# Mutating a nanobody against UPF0235 protein DCQ77_11960

The target, UPF0235 protein DCQ77_11960 from Betaproteobacteria: MQFEPEQARILLYVQPGASSSEIVGLHDGALKLRVAAAAVDGKANTMVCHLIADAFALPRRCVKITVGAKSRRKTIIITPLDGEAAQKLEEMGKRYDKSS

The starting nanobody: QVQLVESGGGLVQAGGSLRLSCAASESISSFAAMGWFRQAPGPEREFVATIMISIGISYYRNSVKGRFTISRDNAKNTVYLQMNNMKPEDTAVYYCAAKRGYDGLRGRGYDYWGQGTQVTVSS

Structure prediction before any mutation:
């Protein structure tokens, strides 16, 4: 029997005030993002959700910050999670597997 | 040879909490993912949650989202399942599993399994 559709949870480290918005690697086991928004909570948080949604070809409404809205360390949830998005997340995990 | 040892199972009242642990006999960094599966009376083992060890992205069965959290502690070679607001339908034997490949992290291809720990939720 196959498993049901699911949600994904991603730990982030977010660096605001950058020149551009991008996923840049890992920071202490979390996915590191730079965002081109001031460290004002609402704007940086919106940019984070949009960057993740766009990177994984998700509707923006599917990406929500659940923990750490006022912190550089944030937790986001992606729900609902479809197979294409799940595959893109698996590819990202593989990309950052192991140190050199 | 890989050994996975579950602990933390037991009896809990509905609405209560339990925390399961899965200790690995080797560095968990060697795995692509570790996860929790459960088997209630019935024919099939079901997916509960999994975590990619490298990047910490976790996946959940819909029925446990918001109630269960999987986490990892690489220094202790341990993965945890925090189970909150438990319901009688969560009653099952819970198995820890691990795999080295990235394909199908929510399904097939888990190569290493623990012995299971019973979780019982009374109403």
């Amino acid at each position: 029997m196959q498993f049901e559709p699911e949600q994904a949870r991603i730990l982030l480290y977010v660096q605001p005030g950058a020149s551009s918005s991008e996923i840049v690697g890992l920071h202490d086991g979390a996915l590191k993002l730079r965002v081109a928004a001031a460290a004002v909570d609402g704007k940086a948080n919106t940019m984070v959700c949009h960057l993740i949604a766009d990177a994984f070809a998700l509707p923006r409404r599917c990406v929500k910050i659940t923990v750490g809205a006022k912190s550089r360390r944030k937790t986001i949830i992606i729900t609902p999670l479809d197979g294409e998005a799940a595959q893109k997340l698996e590819e990202m995990g593989k990309r950052y597997d192991k140190s050199s | 040879q890989v050994q996975l040892v579950e602990s933390g199972g037991g009896l809990v009242q509905a609405g209560g909490s339990l925390r399961l642990s899965c200790a690995a006999s080797e560095s968990i960094s060697s795995f692509a993912a570790m996860g929790w599966f459960r088997q209630a009376p019935g024919p099939e083992r079901e997916f509960v949650a999994t975590i990619m060890i490298s990047i910490g992205i976790s996946y959940y069965r819909n029925s446990v989202k918001g109630r269960f959290t999987i986490s990892r502690d690489n220094a202790k070679n341990t993965v945890y399942l925090q189970m909150n607001n438990m319901k009688p339908e969560d009653t099952a034997v819970y198995y820890c599993a691990a795999k080295r490949g990235y394909d199908g992290l929510r399904g097939r291809g888990y190569d290493y399994w623990g012995q299971g720990t019973q979780v019982t939720v009374s109403s």

Every structure here was predicted and every outcome inferred from those predictions; nothing was measured. Residues are numbered sequentially along each chain, without an antibody numbering scheme.

## The site

The binder's CDR2 and adjoining framework ran alongside a target strand, making backbone hydrogen bonds to its Gln7 and Arg9. Binder Ile55, Ile57 and Tyr59 covered hydrophobic target residues, including Ile10, Leu26, Leu81 and Leu89. CDR3 met the target helix at Glu90, Gly93 and Lys94, and the following loop at Asp97.

Each trial mutated the best binder so far, called the parent sequence, and was compared with it.

## Trial 1: methionine 52 to histidine, glycine 56 to alanine

Together, these CDR2 mutations had a large positive predicted effect. Met52 had rested on target Leu89 and Glu90, whereas His52 lay against Gly93. Gly56 had only grazed the target, but Ala56 contacted its Leu11 and made backbone hydrogen bonds with Leu11 and Gly29. Alanine may have steadied the loop, though neither mutation was tested alone. Both were kept.

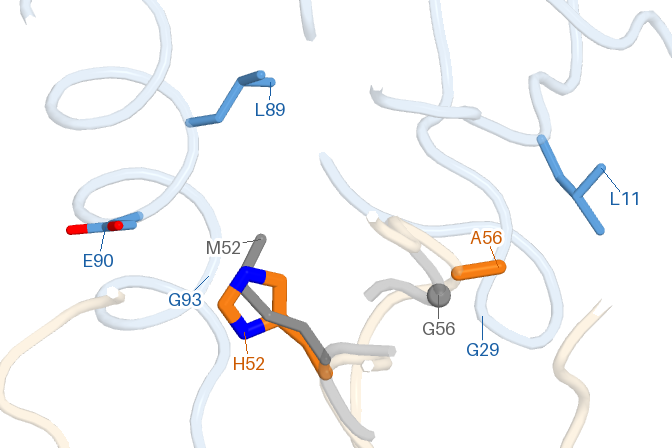
Methionine 52 to histidine and glycine 56 to alanine (old side chains gray, new orange), with target Leu11, Gly29, Leu89, Glu90 and Gly93 in blue. In every panel, a dashed line is a polar contact in that particular model; the discussion ignores those that don't recur across predictions.

## Trial 2: serine 54 to tyrosine

This mutation was predicted to stabilize the complex. Ser54 in CDR2 had hydrogen-bonded to the backbone of target Tyr96 and Lys98. Tyrosine instead lay along target Asp97, Lys98 and Ser99, its broad ring probably repaying the lost bonds. It joined the parent sequence.

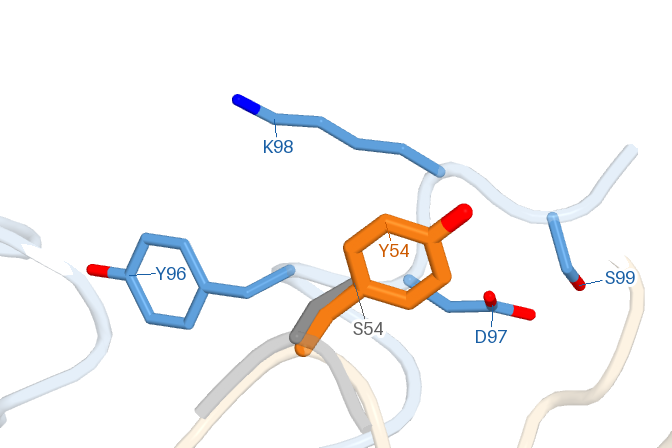
Serine 54 to tyrosine, beside target Tyr96 through Ser99.

## Trial 3: histidine 52 to leucine

Leucine made the nanobody far less likely to bind, by the model. His52 had touched Gly93 in the target helix, but the mutant could not be placed reliably, so contacts offered no explanation. Histidine stayed.

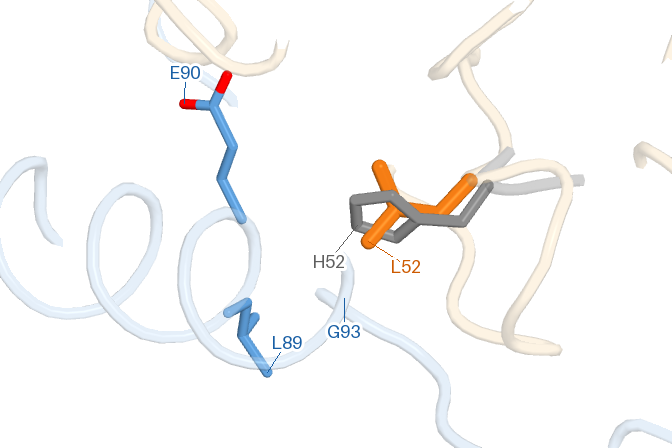
Histidine 52 to leucine, near target Leu89, Glu90 and Gly93.

## Trial 4: arginine 106 to tyrosine

This CDR3 mutation was predicted to be very damaging and was discarded. Arginine's salt bridges to target Glu6 and Glu90 gave way to tyrosine contacts with Pro5 and Ala86, and binder Leu105 lost its hold on Glu90. Removing a positive charge near these acidic residues was a plausible cause.

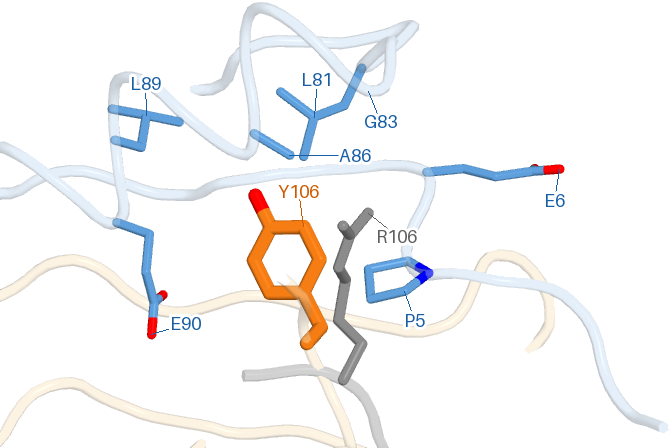
Arginine 106 to tyrosine, with target Pro5, Glu6, Ala86 and Glu90.

## Trial 5: tyrosine 102 to histidine

Histidine at this CDR3 position was expected to hurt and was not kept. It still met target Lys94 and Asp97, even hydrogen-bonding to the latter, but no longer covered Gly93. Glycine leaves a flat patch on a helix, which the larger ring may have filled better.

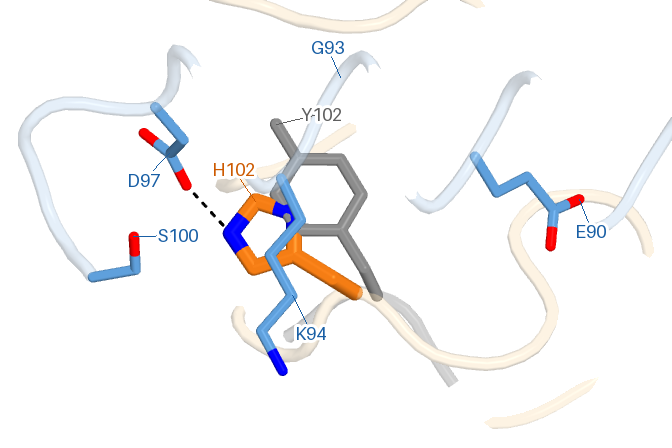
Tyrosine 102 to histidine, near target Gly93, Lys94 and Asp97.

## Trial 6: tyrosine 102 to glutamate

The predicted effect was strongly negative. Glutamate retained contact with target Lys94 but left Gly93 and put a negative charge near Asp97, while binder Tyr54 lost target Ser99. Repulsion probably compounded the loss of the ring. Tyrosine remained.

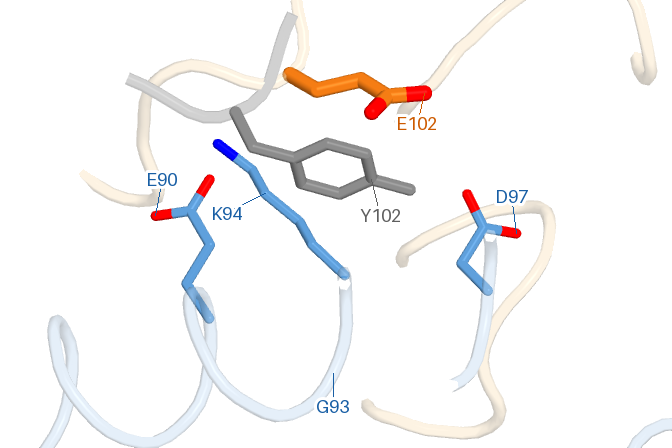
Tyrosine 102 to glutamate, near target Gly93, Lys94 and Asp97.

## Trial 7: glycine 104 to asparagine

Asparagine was predicted to be tolerated, with little change either way. This CDR3 position went from skimming target Glu90 to forming a backbone hydrogen bond with it, and binder Tyr102 gained a bond to target Asp97. Binder His52 and Tyr54, however, lost target Gly93 and Ser99 respectively, perhaps cancelling the gains. The parent sequence was unchanged.

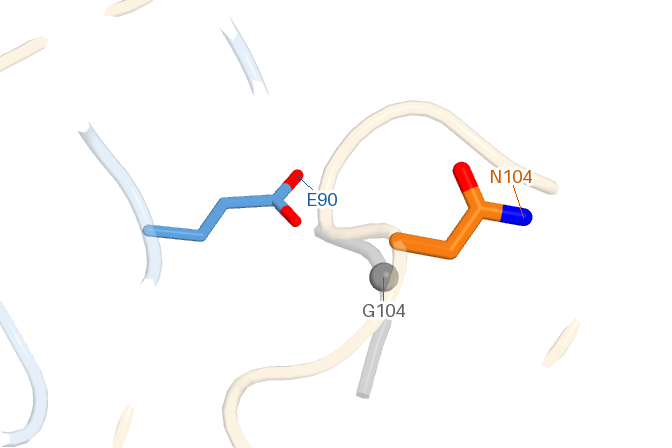
Glycine 104 to asparagine, beside target Glu90.

## Trial 8: phenylalanine 31 to leucine, tyrosine 54 to leucine

The pair was predicted to destabilize the complex greatly and was dropped. Position 31 in CDR1 lost only a faint contact with target Ser99. Leu54 reached target Asp97 but no longer Lys98 or Ser99. That reduced coverage may have mattered, though the mutations' effects could not be separated.

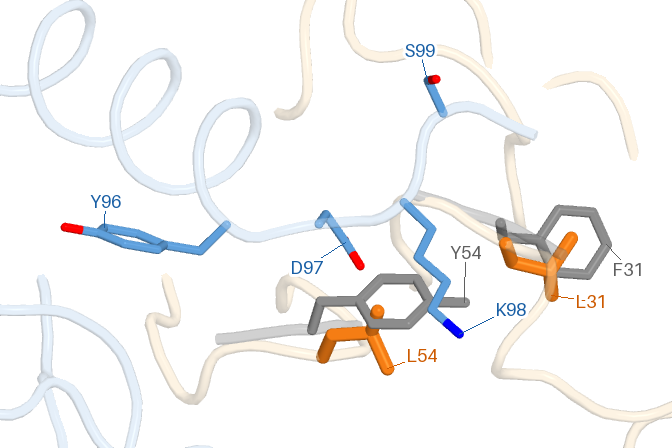
Phenylalanine 31 to leucine and tyrosine 54 to leucine, with target Tyr96 through Ser99.

## Trial 9: phenylalanine 31 to isoleucine, isoleucine 55 to phenylalanine

By the model, this variant was less likely to bind. Position 31 still brushed target Ser99. Phe55 kept isoleucine's contacts with target Leu26 and Tyr96 and added Ile10, Leu31 and Met92, while binder His52 gained a hydrogen bond to target Gly93. These richer contacts did not explain the decline. Neither mutation was kept.

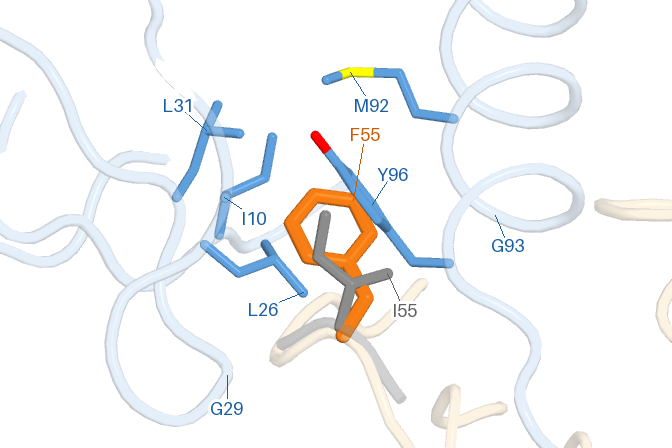
Isoleucine 55 to phenylalanine, among target Ile10, Leu26, Leu31, Met92 and Tyr96.

## Trial 10: isoleucine 55 to leucine

This mutation was expected to hurt badly and was rejected. Ile55 had nestled against target Leu26 and Tyr96, while the leucine variant had no dependable placement. Isoleucine branches next to the backbone, unlike leucine or phenylalanine, so shape may have mattered beyond hydrophobicity.

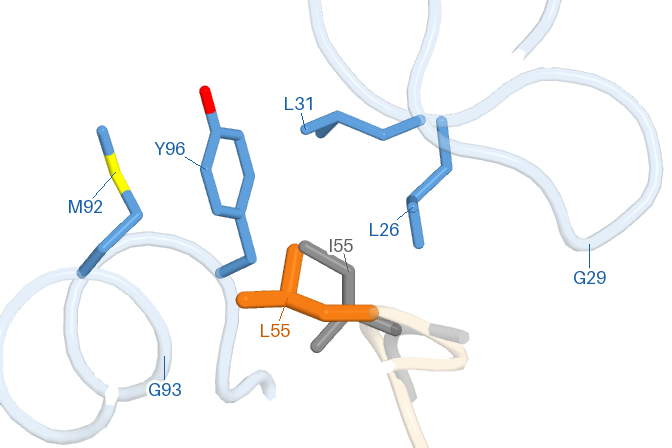
Isoleucine 55 to leucine, among target Leu26, Leu31, Met92 and Tyr96.

## Trial 11: serine 58 to arginine

Arginine had a large negative predicted effect, so serine stayed. Ser58 in CDR2 had paired its backbone with that of target Arg9. A bulky positive side chain might have been repelled there, but the mutant complex was too uncertain to show this.

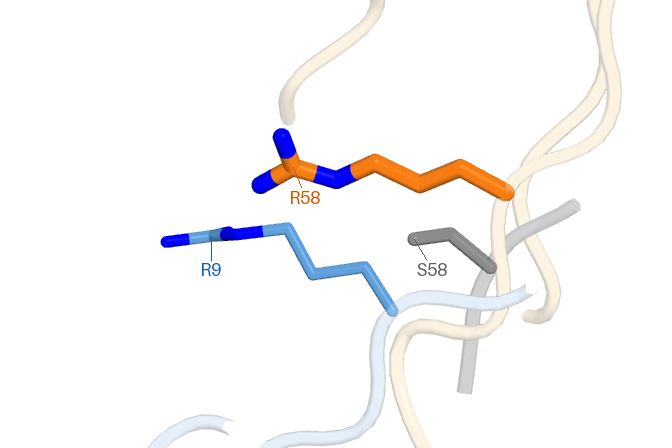
Serine 58 to arginine, beside target Arg9.

## Trial 12: alanine 56 to methionine

Methionine was predicted to be damaging and was set aside. The backbone bonds to target Leu11 and Gly29 persisted, contact with Gly29 grew, and binder Thr50 reached target Phe3. Nothing in these contacts accounted for the result.

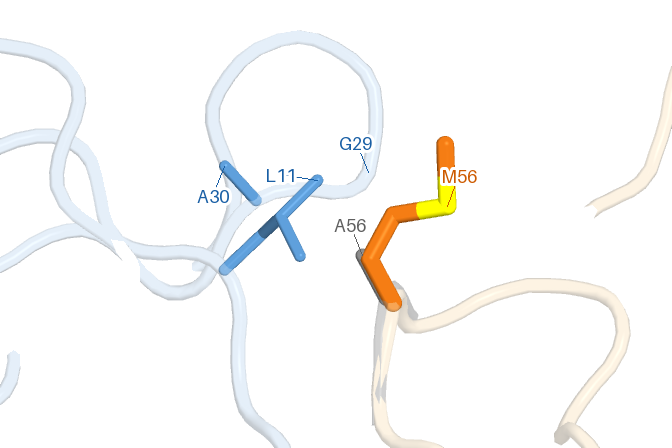
Alanine 56 to methionine, near target Leu11, Gly29 and Ala30.

## Trial 13: histidine 52 to leucine, lysine 99 to arginine

This combination was predicted to be advantageous and became the parent sequence. Leu52 only skimmed the target helix where histidine had rested. In CDR3, Lys99 had made no lasting contact, but Arg99 formed a salt bridge with target Glu90. Binder Tyr59 also gained a hydrogen bond to Glu90, binder Phe47 paired with the backbone of target Gln2, and binder Tyr54 reached target Tyr96.

Leu52 alone had fared very poorly on the same parent sequence in trial 3, so Arg99 made the difference, plausibly through its salt bridge. Whether it would have helped alongside His52 went untested.

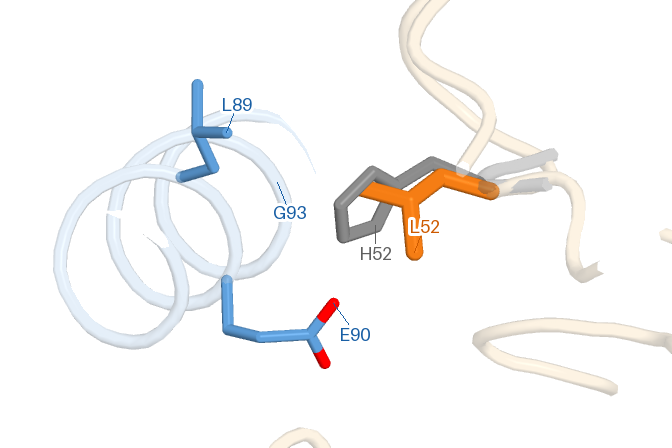
Histidine 52 to leucine, with target Leu89, Glu90 and Gly93.

## Trial 14: tyrosine 59 to serine

Serine was predicted to destabilize the complex severely and was discarded. This CDR2 tyrosine had spanned target Pro5, Ala8, Leu81, Leu89 and Glu90, hydrogen-bonding to the last. Serine reached only Pro5, probably leaving a hydrophobic gap between strand and helix.

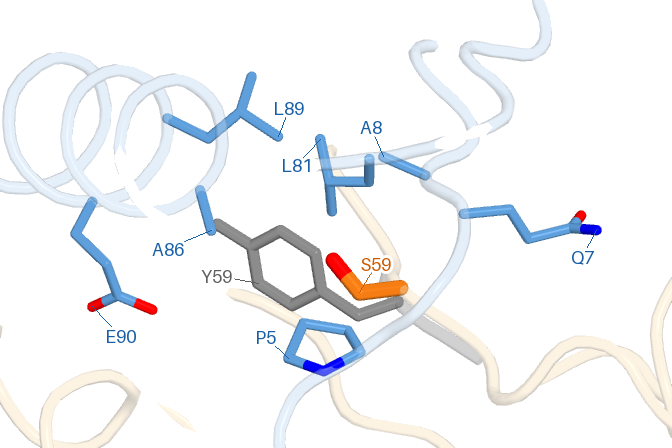
Tyrosine 59 to serine, among target Pro5, Ala8, Leu81, Leu89 and Glu90.

## Trial 15: leucine 52 to serine, tyrosine 54 to phenylalanine

The model made this variant much less likely to bind, and it was dropped. Ser52 had no consistent contact, and Phe54 kept only Asp97 of the target stretch from Tyr96 to Ser99. Binder Ile55 and Tyr59 lost target Tyr96 and Glu90 respectively, suggesting that one or both mutations had loosened CDR2.

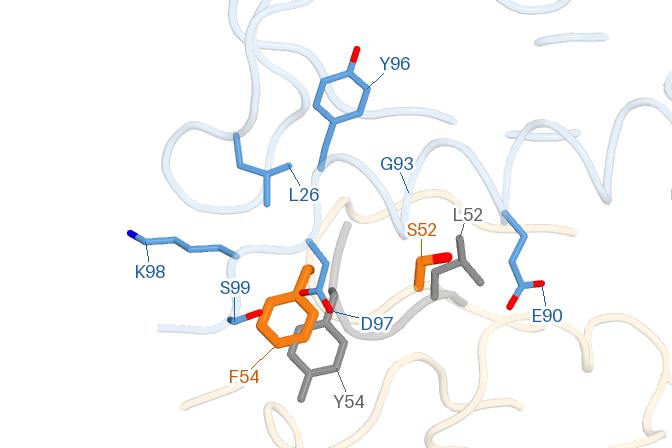
Leucine 52 to serine and tyrosine 54 to phenylalanine, with target Glu90, Gly93 and Tyr96 through Ser99.

## Trial 16: isoleucine 57 to proline, serine 58 to threonine

These mutations were expected to hurt greatly, and neither was retained. Ile57 had bridged target Ile10 and Leu89, while Ser58 paired with target Arg9. The mutant yielded no trustworthy arrangement. Proline may have distorted the strand, although threonine could also have contributed.

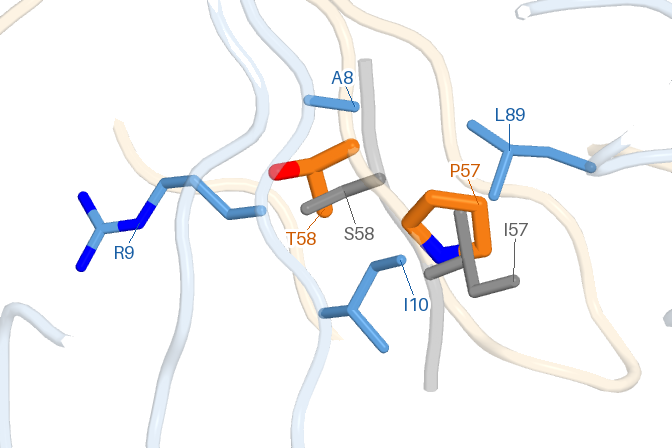
Isoleucine 57 to proline and serine 58 to threonine, near target Ala8, Arg9, Ile10 and Leu89.

## Trial 17: alanine 56 to leucine, isoleucine 57 to aspartate

The predicted effect was sharply negative, leaving the parent sequence in place. Ala56 had lain against target Leu11, and Ile57 against target Ile10 and Leu89; the mutant's position was unresolved. Burying aspartate among hydrophobic residues was a plausible cost, as was extra bulk at position 56.

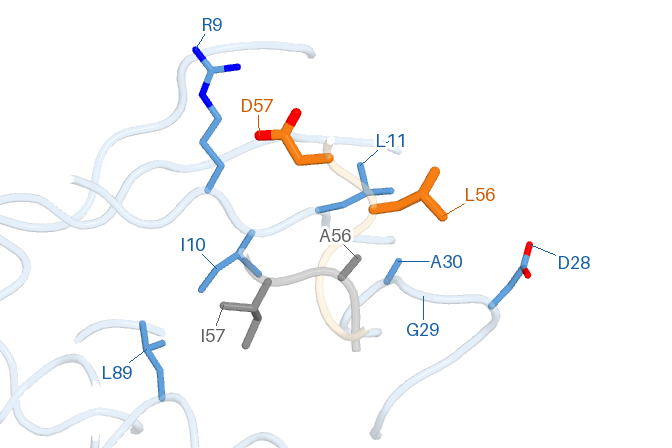
Alanine 56 to leucine and isoleucine 57 to aspartate, near target Ile10, Leu11, Gly29 and Leu89.

## Trial 18: alanine 56 to isoleucine, arginine 106 to glycine

This pair was predicted to be highly damaging and was rejected. Ile56 preserved the backbone bonds to target Leu11 and Gly29. Arg106 by now only brushed target Phe3, with which Gly106 formed a backbone bond, so lost salt bridges could not explain the outcome. Binder Phe47 lost its bond to target Gln2, and binder Tyr54 and Ile55 left target Tyr96, though Ile55 gained Met92. Either mutation might have shifted the fit.

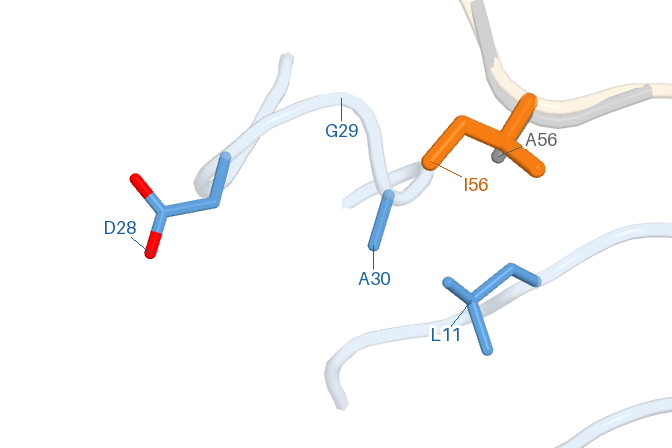
Alanine 56 to isoleucine, near target Leu11, Asp28, Gly29 and Ala30.

## The final design

The best sequence came from trial 13: QVQLVESGGGLVQAGGSLRLSCAASESISSFAAMGWFRQAPGPEREFVATILIYIAISYYRNSVKGRFTISRDNAKNTVYLQMNNMKPEDTAVYYCAARRGYDGLRGRGYDYWGQGTQVTVSS

It carried methionine 52 to leucine, serine 54 to tyrosine, glycine 56 to alanine and lysine 99 to arginine. By the model, it was far more likely to bind than the starting nanobody. Its confidently predicted interface also included framework Phe37, Glu44, Arg45 and Phe47 against the target's N-terminal residues.

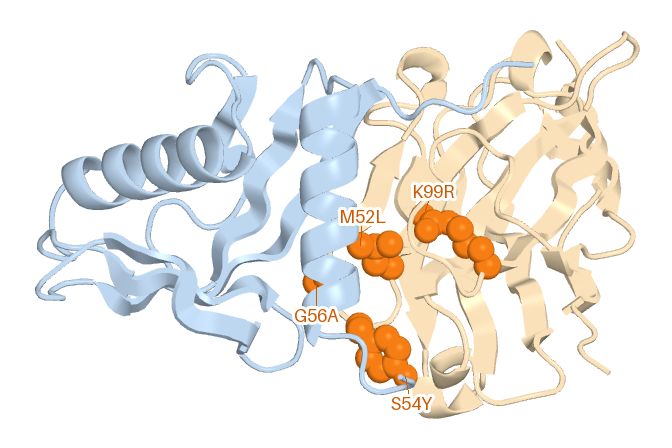
The final complex, with the target pale blue, the binder pale orange and side chains that differ from the start as orange spheres.

## What this target wants from a binder

The predictions favor a binder whose backbone at positions 56, 58 and 60 pairs with the target, with small side chains at 56 and 58. Around that pairing, they favor isoleucines at 55 and 57 and tyrosine at 59 to cover the target's hydrophobic surface.

Along the target helix and the loop beyond it, they favor binder tyrosines at 54 and 102, and Arg99 facing target Glu90. Binder Leu52 was favored only with Arg99, and Arg106 fared better than its replacements, although its contacts varied.

The predictions argue against shrinking those tyrosines, placing negative charge near target Asp97, enlarging binder positions 56 or 58, or replacing Ile55, even with leucine. Proline and aspartate at binder position 57 also look risky, though each was tried only in a pair.